The binder, an antibody Fv, covers a mostly helical surface on an ABM domain-containing protein from Burkholderiaceae, along with neighbouring strand and loop residues.

Target: MAEVFAIAISVAKPGFEEKLADALDALLAPTHKEKGILEYEMYRDMRESRCFVFIERWENEETFNAHCNAPHINVYLERTKGWVESNKIHVLRKGK

Starting design: VH: EVTLKESGPALVKPTQTLTLTCTFSGFSPDDYIIYSGWIRQPPGKALEWLANIYLLGSKYYNPSLKNRLTISKDTSKNQVVLTMTNMDPVDTATYYCARGDRGGLAVWGQGTMVTVSS VL: DIQMTQSPSSLSASVGDRVTITCLASEDIEGWLAWYQQKPGKAPKLLIYAAYLLYSGVPSRFSGSGSGTDYTLTISSLQPEDFATYYCQQYRSLLFTFGGGTKVEIK

Predicted complex (target, then binder):
């Protein structure tokens, strides 16, 4: 069973940086209670204050897939609709 | 906008293998959390989940049917394929493909009726 | 497997009635629950996900509630177009299961 690594990048619309920060921070506690969570940390870009990055590590693809469907993720997405300029997720393996 | 369409035979003989294809259009490059699946419904009966396949290729099957089911995808054709072996008259049902995001099966095909009889 | 027990299996109601449908899970599903509406000859339509969030375009007379193992779909004032079969479905497990359905019929 291979661990899953992911980087999730969210960019706030101008003026919504702190609202988005609060909403993203609210994901930490419920995500840390999920089965298979290994790492789930939020970072803020030092030069672009609207850019937030999650660094994630999950036991396997099953636990990552379950996380993507979680109700707290659903609530977050509905709460932040109109605050977010873009979202991207990269599901990663070690390079070359 | 995502749309789904099922295709496959309407009539299958007992013991034969059923192959159903779901063709979808519309795709967001940021939808790594999406998944596609198959659900069936015998006439007058409840919905029964069969299988899901995730964008990254992981597959999940109804445990009572696991030995008879195979789900796969062909990303070059925007297709998800379900194969079910050793068909029996009790497998007569409408078969739906569906796509999930946000935790629910939000987009469904119109369904295709499959009759299993001699 | 997480089993979903839905009740009642059928009910009769009049336009304007408040209708309540219950879904019980065999174990705690933590709000990982969806509700679907299905009319005869049609594919199901998603109504509610995450136990209480309305899917886009769903009328506000539909609501979901509950937690743990006990969940409820409520139609606050039944309309003619609401006569249908309703299904709950858990997705706490990646192995999905549906309830047996509740047929809502005109009285």
């Amino acid at each position: 069973m291979a661990e899953v690594f992911a980087i999730a990048i969210s960019v706030a619309k101008p003026g919504f940086e702190e609202k988005l920060a609060d909403a993203l921070d609210a994901l930490l506690a419920p995500t840390h209670k999920e089965k298979g969570i290994l790492e789930y940390e939020m970072y803020r870009d030092m030069r672009e204050s609207r850019c937030f990055v999650f660094i994630e590590r999950w036991e396997n693809e099953e636990t990552f897939n379950a996380h993507c469907n979680a109700p707290h993720i659903n609530v977050y997405l509905e709460r932040t609709k109109g605050w977010v300029e873009s979202n991207k997720i990269h599901v990663l393996r070690k390079g070359k | 906008e995502v749309t789904l369409k099922e295709s496959g035979p309407a009539l299958v003989k007992p013991t034969q293998t059923l192959t159903l294809t779901c063709t979808f259009s519309g795709f967001s490059p940021d939808d790594y959390i999406i998944y596609s699946g198959w659900i069936r419904q015998p006439p007058g009966k409840a919905l029964e989940w069969l299988a899901n396949i995730y964008l990254l290729g992981s597959k999940y099957y109804n445990p009572s049917l696991k030995n008879r089911l195979t789900i796969s995808k062909d990303t070059s054709k925007n297709q998800v394929v379900l194969t079910m072996t050793n068909m029996d008259p009790v497998d007569t049902a409408t078969y739906y493909c569906a796509r999930g995001d946000r935790g629910g099966l939000a987009v469904w095909g119109q369904g295709t009726m499959v009759t299993v009889s001699s | 497997d997480i089993q979903m027990t839905q009740s009642p299996s059928s009910l009769s109601a009049s336009v304007g009635d408040r209708v309540t449908i219950t879904c019980l899970a065999s174990e705690d599903i933590e709000g990982w629950l969806a509700w679907y509406q299905q009319k005869p000859g049609k594919a199901p339509k998603l109504l509610i996900y995450a136990a209480y969030l309305l899917y886009s375009g769903v009328p506000s007379r539909f609501s979901g509630s509950g937690s743990g193992t006990d969940y409820t779909l409520t139609i606050s004032s039944l309309q003619p177009e609401d006569f249908a079969t309703y299904y709950c479905q858990q997705y706490r497990s990646l192995l999905f299961t549906f309830g047996g359905g509740t047929k809502v019929e005109i009285k």

None of these antibodies has been made or tested; structures and outcomes alike are computed. Numbering runs sequentially along each chain, and each trial is compared with the baseline, the best design so far.

## Trial 1

Would heavy-chain Y35F help or hurt the interaction?

Prediction: Neither, really. With or without its hydroxyl, this CDR-H1 ring only grazes target N69. The baseline stays.

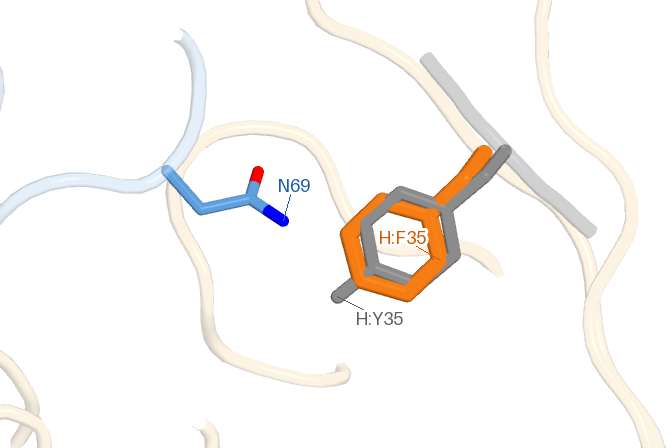
Heavy-chain Y35F beside target N69, with the old side chain gray, the new one orange and the target blue. In every panel, a dashed line is a polar contact in that particular model; the description keeps to bonds found in a majority of the models.

## Trial 2

True or false: heavy-chain Y54R + light-chain E30Y binds about as well as the baseline?

Prediction: False; it binds far worse and is dropped. In CDR-H2, Y54 rests against target N65 and hydrogen-bonds to N69, while light-chain E30 merely brushes target P71. Losing the ring may matter more, but the variant cannot be placed reliably.

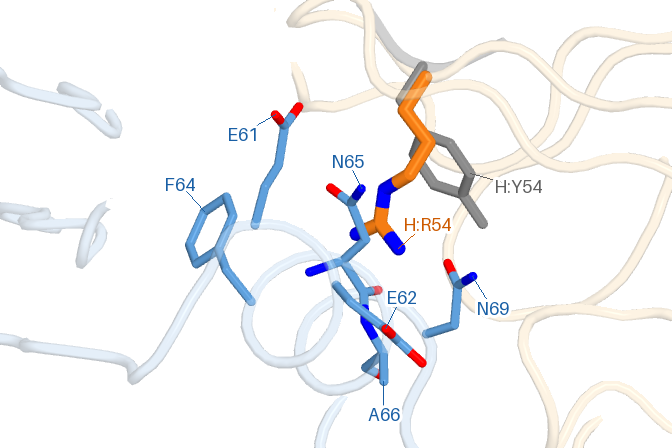
Heavy-chain Y54R, laid onto the baseline's pose, near target N65 and N69.

## Trial 3

How does heavy-chain S58R affect recognition of the target?

Prediction: Recognition suffers badly, so serine stays. This CDR-H2 residue hydrogen-bonds to target E61. Arginine might seem a natural partner for glutamate, yet no dependable pose emerges, leaving the loss unexplained.

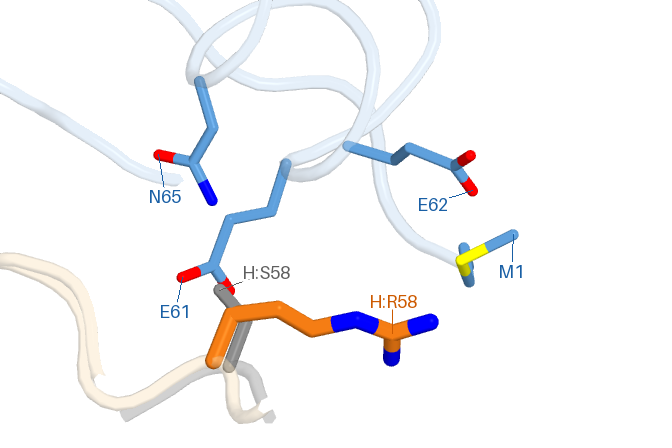
Heavy-chain S58R near target E61, E62 and N65.

## Trial 4

Would heavy-chain I33M + light-chain A50N help or hurt?

Prediction: Hurt, and neither is kept. Heavy-chain I33 contacts target C68, and light-chain A50, in CDR-L2, nestles against target P71 and N74. Asparagine may crowd that spot, but the pose is uncertain and either change could be responsible.

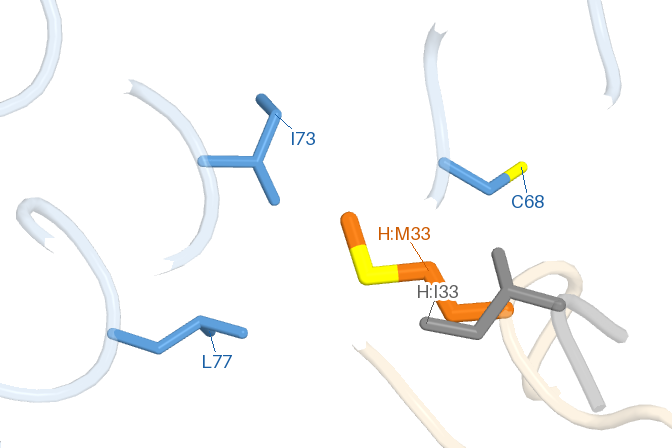
Heavy-chain I33M near target C68, I73 and L77.

## Trial 5

True or false: heavy-chain Y32L leaves binding about the same?

Prediction: False; binding weakens, so tyrosine stays. Its ring, in CDR-H1, lies against I89 on a target strand. Leucine is also hydrophobic but yields no settled pose, suggesting that hydrophobicity alone is insufficient.

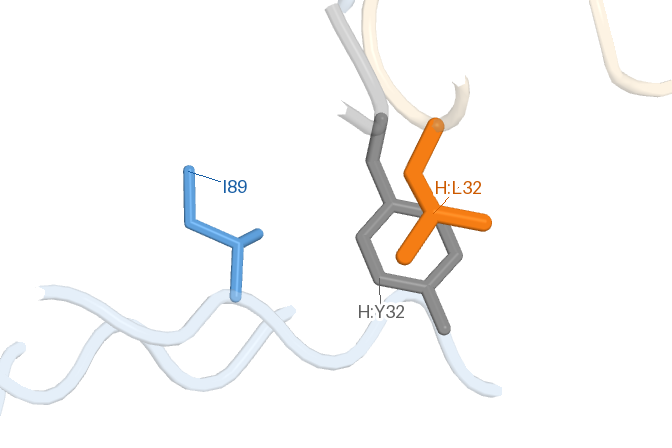
Heavy-chain Y32L beside target I89.

## Trial 6

What does light-chain A50L + R92E do to recognition?

Prediction: Recognition suffers greatly, and the pair is discarded. A50 fits against target P71 and N74, whereas R92, in CDR-L3, has no lasting contact. Leucine's bulk is a plausible cause, though without a reliable pose the charge reversal remains suspect too.

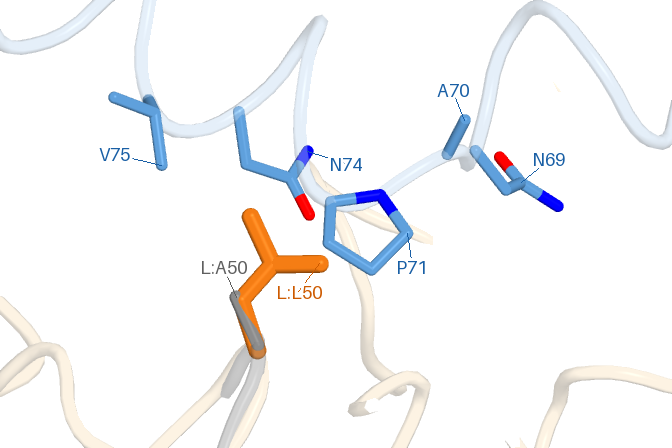
Light-chain A50L, laid onto the baseline's pose, near target P71 and N74.

## Trial 7

Would light-chain G31E + Y52D help or hurt?

Prediction: Neither, so the baseline stands. Position 31 still skims target P71, and position 52 loses a faint touch on target V75. Elsewhere, CDR-H1 gains contacts with target F64, N65 and N69, perhaps offsetting packing lost at target V91 and N69.

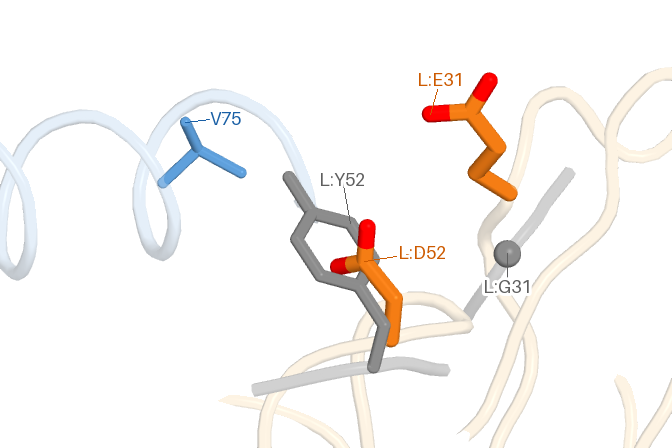
Light-chain G31E + Y52D with target V75.

## Trial 8

True or false: light-chain W32Y + Y49R and the baseline bind about equally?

Prediction: False; the variant binds better and becomes the baseline. In CDR-L1, Y32 preserves packing against target N69, A70 and P71 and adds a hydrogen bond to the target's A66 backbone. Framework position 49 loses its hydrogen bond to target E78, while heavy-chain R102 gains contact with target I73. The new bond may drive the gain, but neither change is tried alone.

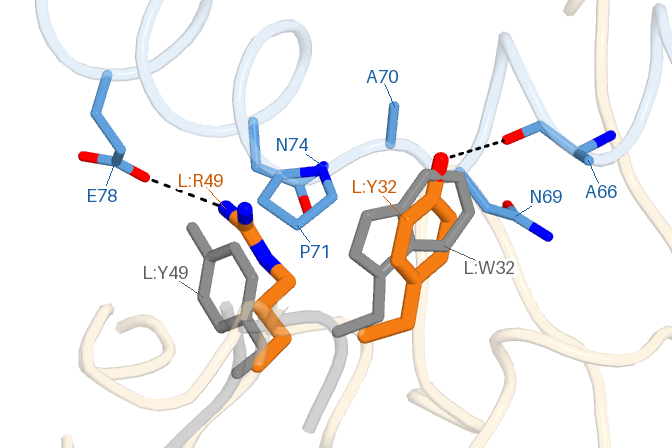
Light-chain W32Y + Y49R near target A66, P71, N74 and E78.

## Trial 9

How does recognition respond to heavy-chain Y54F + light-chain G31I?

Prediction: It looks essentially the same, and neither change is kept. Phenylalanine still meets target N65, suggesting the hydroxyl is dispensable. Isoleucine settles against target P71 and CDR-H1 contacts shuffle, with no net benefit.

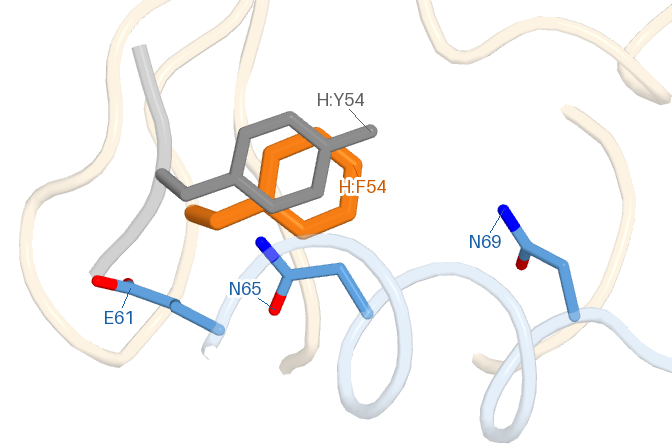
Heavy-chain Y54F near target E61, N65 and N69.

## Trial 10

Would heavy-chain R102V + light-chain A50H help or hurt?

Prediction: Hurt severely; both are rejected. In CDR-H3, R102 lies along target I73 and L77 and makes a backbone hydrogen bond with N74. Valine may lack that reach, and histidine may crowd target P71 and N74, though the variant's placement is uncertain.

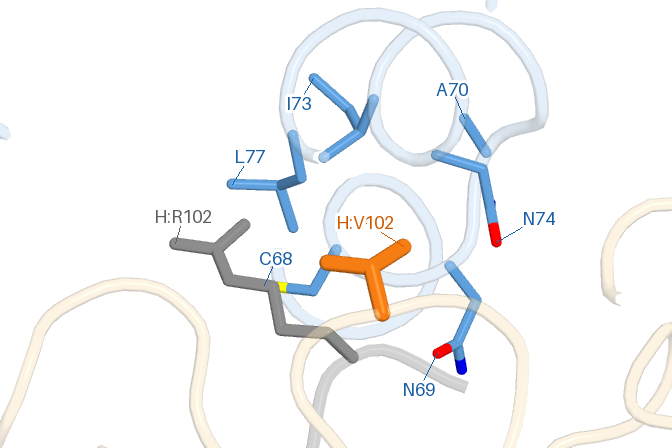
Heavy-chain R102V near target I73, N74 and L77.

## Trial 11

True or false: on the present baseline, heavy-chain S58R leaves binding about equal?

Prediction: True, and serine stays. Arginine lies against target E61, with a backbone hydrogen bond to it. The contrast with trial 3 suggests that its effect depends on the rest of the antibody.

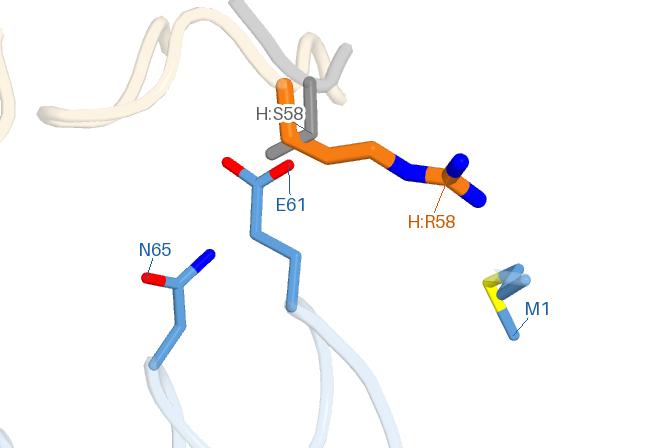
Heavy-chain S58R near target M1, E61 and N65.

## Trial 12

What effect does heavy-chain Y32P have on recognition?

Prediction: Recognition improves, giving a new baseline. Proline keeps the contact with target I89 and adds V91. Its compact, rigid ring may fit this hydrophobic strand better than tyrosine or leucine does.

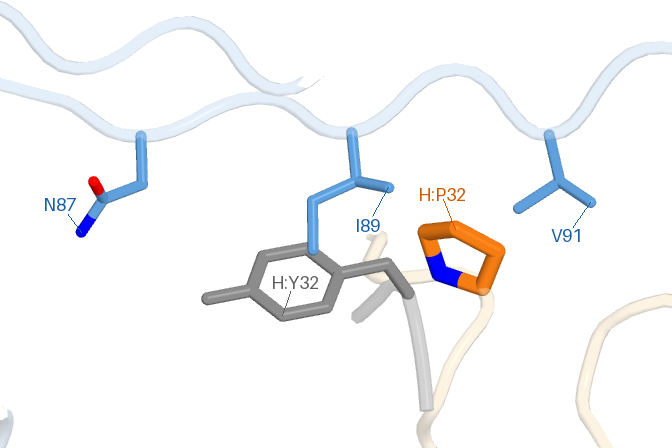
Heavy-chain Y32P near target N87, I89 and V91.

## Trial 13

Would light-chain G31E alone help or hurt?

Prediction: Neither, really, so glycine remains. Glutamate makes fuller contact with target P71, but, as in trial 9, extra packing here seems to add little.

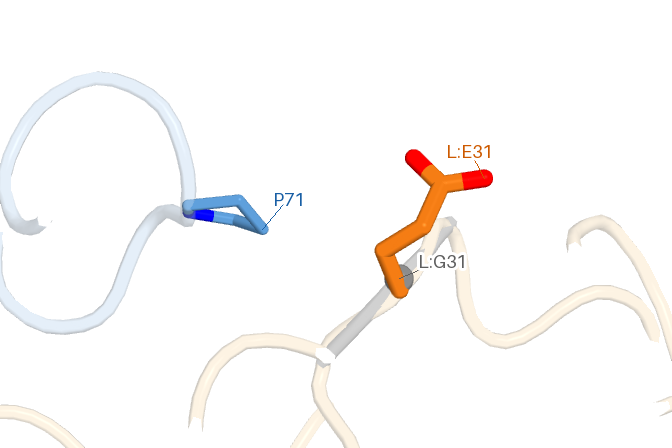
Light-chain G31E beside target P71.

## Trial 14

True or false: heavy-chain I33R + S58N roughly matches the baseline?

Prediction: False; it binds better, and both changes carry forward. R33 keeps target C68 and trades F64 for I89, probably using its long hydrocarbon stem. N58 retains the hydrogen bond to target E61 and adds packing there, while heavy-chain R102 gains target C68. The credit cannot be divided.

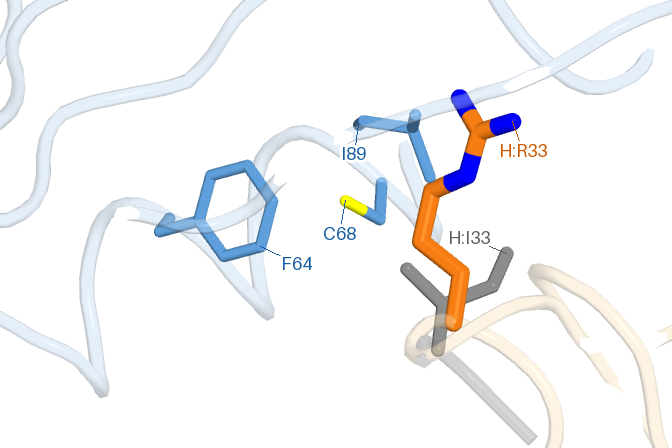
Heavy-chain I33R near target F64, C68 and I89.

## Trial 15

How does heavy-chain Y54K + light-chain Y32W affect recognition?

Prediction: Recognition suffers sharply, and the baseline holds. The changes remove the ring against target N65 and the hydroxyl bonded to target A66, and no trustworthy pose results. Since the starting design accommodates tryptophan, lysine may be the larger problem.

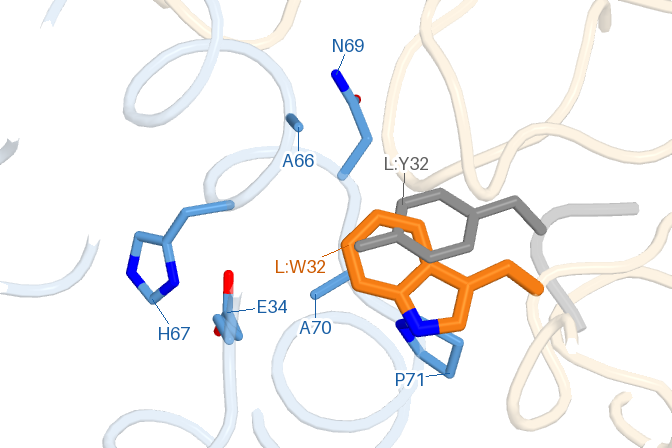
Light-chain Y32W near target A66, N69, A70 and P71.

## Trial 16

Would light-chain Y32W + Y91T help or hurt?

Prediction: Hurt a great deal, so both tyrosines stay. In CDR-L3, Y91 contacts target N69 and hydrogen-bonds to N74. Threonine is probably too short for that, and tryptophan lacks the hydroxyl for target A66, though the new contacts are unresolved.

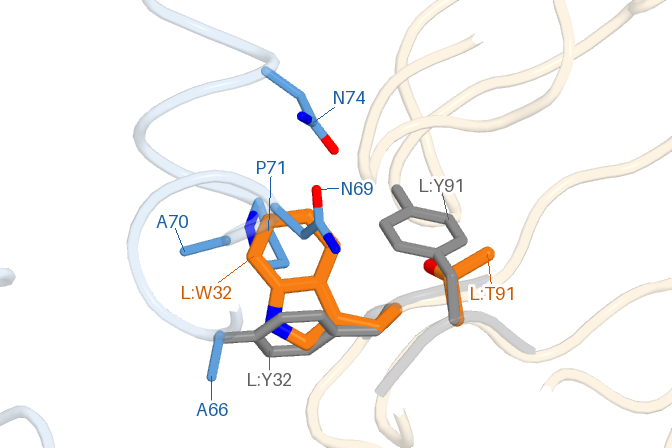
Light-chain Y32W + Y91T, laid onto the baseline's pose, near target A66, N69 and N74.

## Trial 17

True or false: light-chain L94S binds about as well as the baseline?

Prediction: False; it binds better and is kept. In CDR-L3, leucine simply leans on target E62 and N65, whereas serine hydrogen-bonds to both. This polar match apparently outweighs the lost packing between heavy-chain Y54 and target N65.

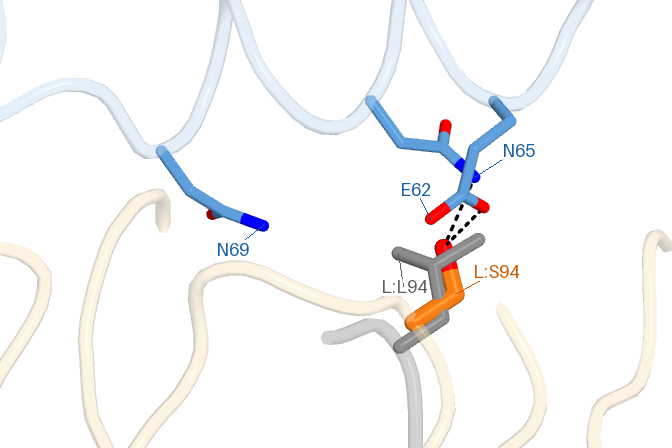
Light-chain L94S near target E62, N65 and N69.

## The resulting design

The best design carries heavy-chain Y32P + I33R + S58N and light-chain W32Y + Y49R + L94S. It is predicted to bind far better than the starting design, with a confidently modelled interface.

Final design: VH: EVTLKESGPALVKPTQTLTLTCTFSGFSPDDPRIYSGWIRQPPGKALEWLANIYLLGNKYYNPSLKNRLTISKDTSKNQVVLTMTNMDPVDTATYYCARGDRGGLAVWGQGTMVTVSS VL: DIQMTQSPSSLSASVGDRVTITCLASEDIEGYLAWYQQKPGKAPKLLIRAAYLLYSGVPSRFSGSGSGTDYTLTISSLQPEDFATYYCQQYRSSLFTFGGGTKVEIK

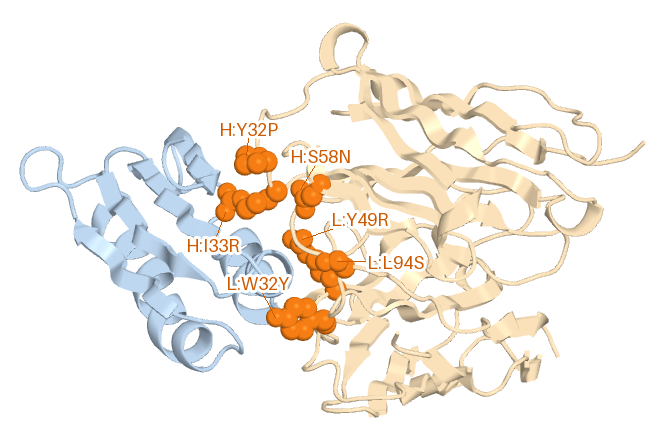
The final complex, with the target pale blue, the binder pale orange and changed side chains as orange spheres.

## What this target wants

Along the target's polar helical face, the predictions favor hydrogen-bonding side chains: heavy-chain N58 and Y60 for target E61, light-chain S94 for target E62 and N65, and light-chain tyrosines 32 and 91 for the target's A66 backbone and N74. Light-chain R49 forms a salt bridge with target E78 in the final model.

On the hydrophobic patch, they favor compact heavy-chain P32 against target I89 and V91, supported by heavy-chain L56, with long heavy-chain arginines 33 and 102 spanning target C68, I89 and L77.

They argue against enlarging light-chain A50, placing a positive charge at heavy-chain 54, or shortening heavy-chain R102 or light-chain Y91, although each warning comes from paired changes.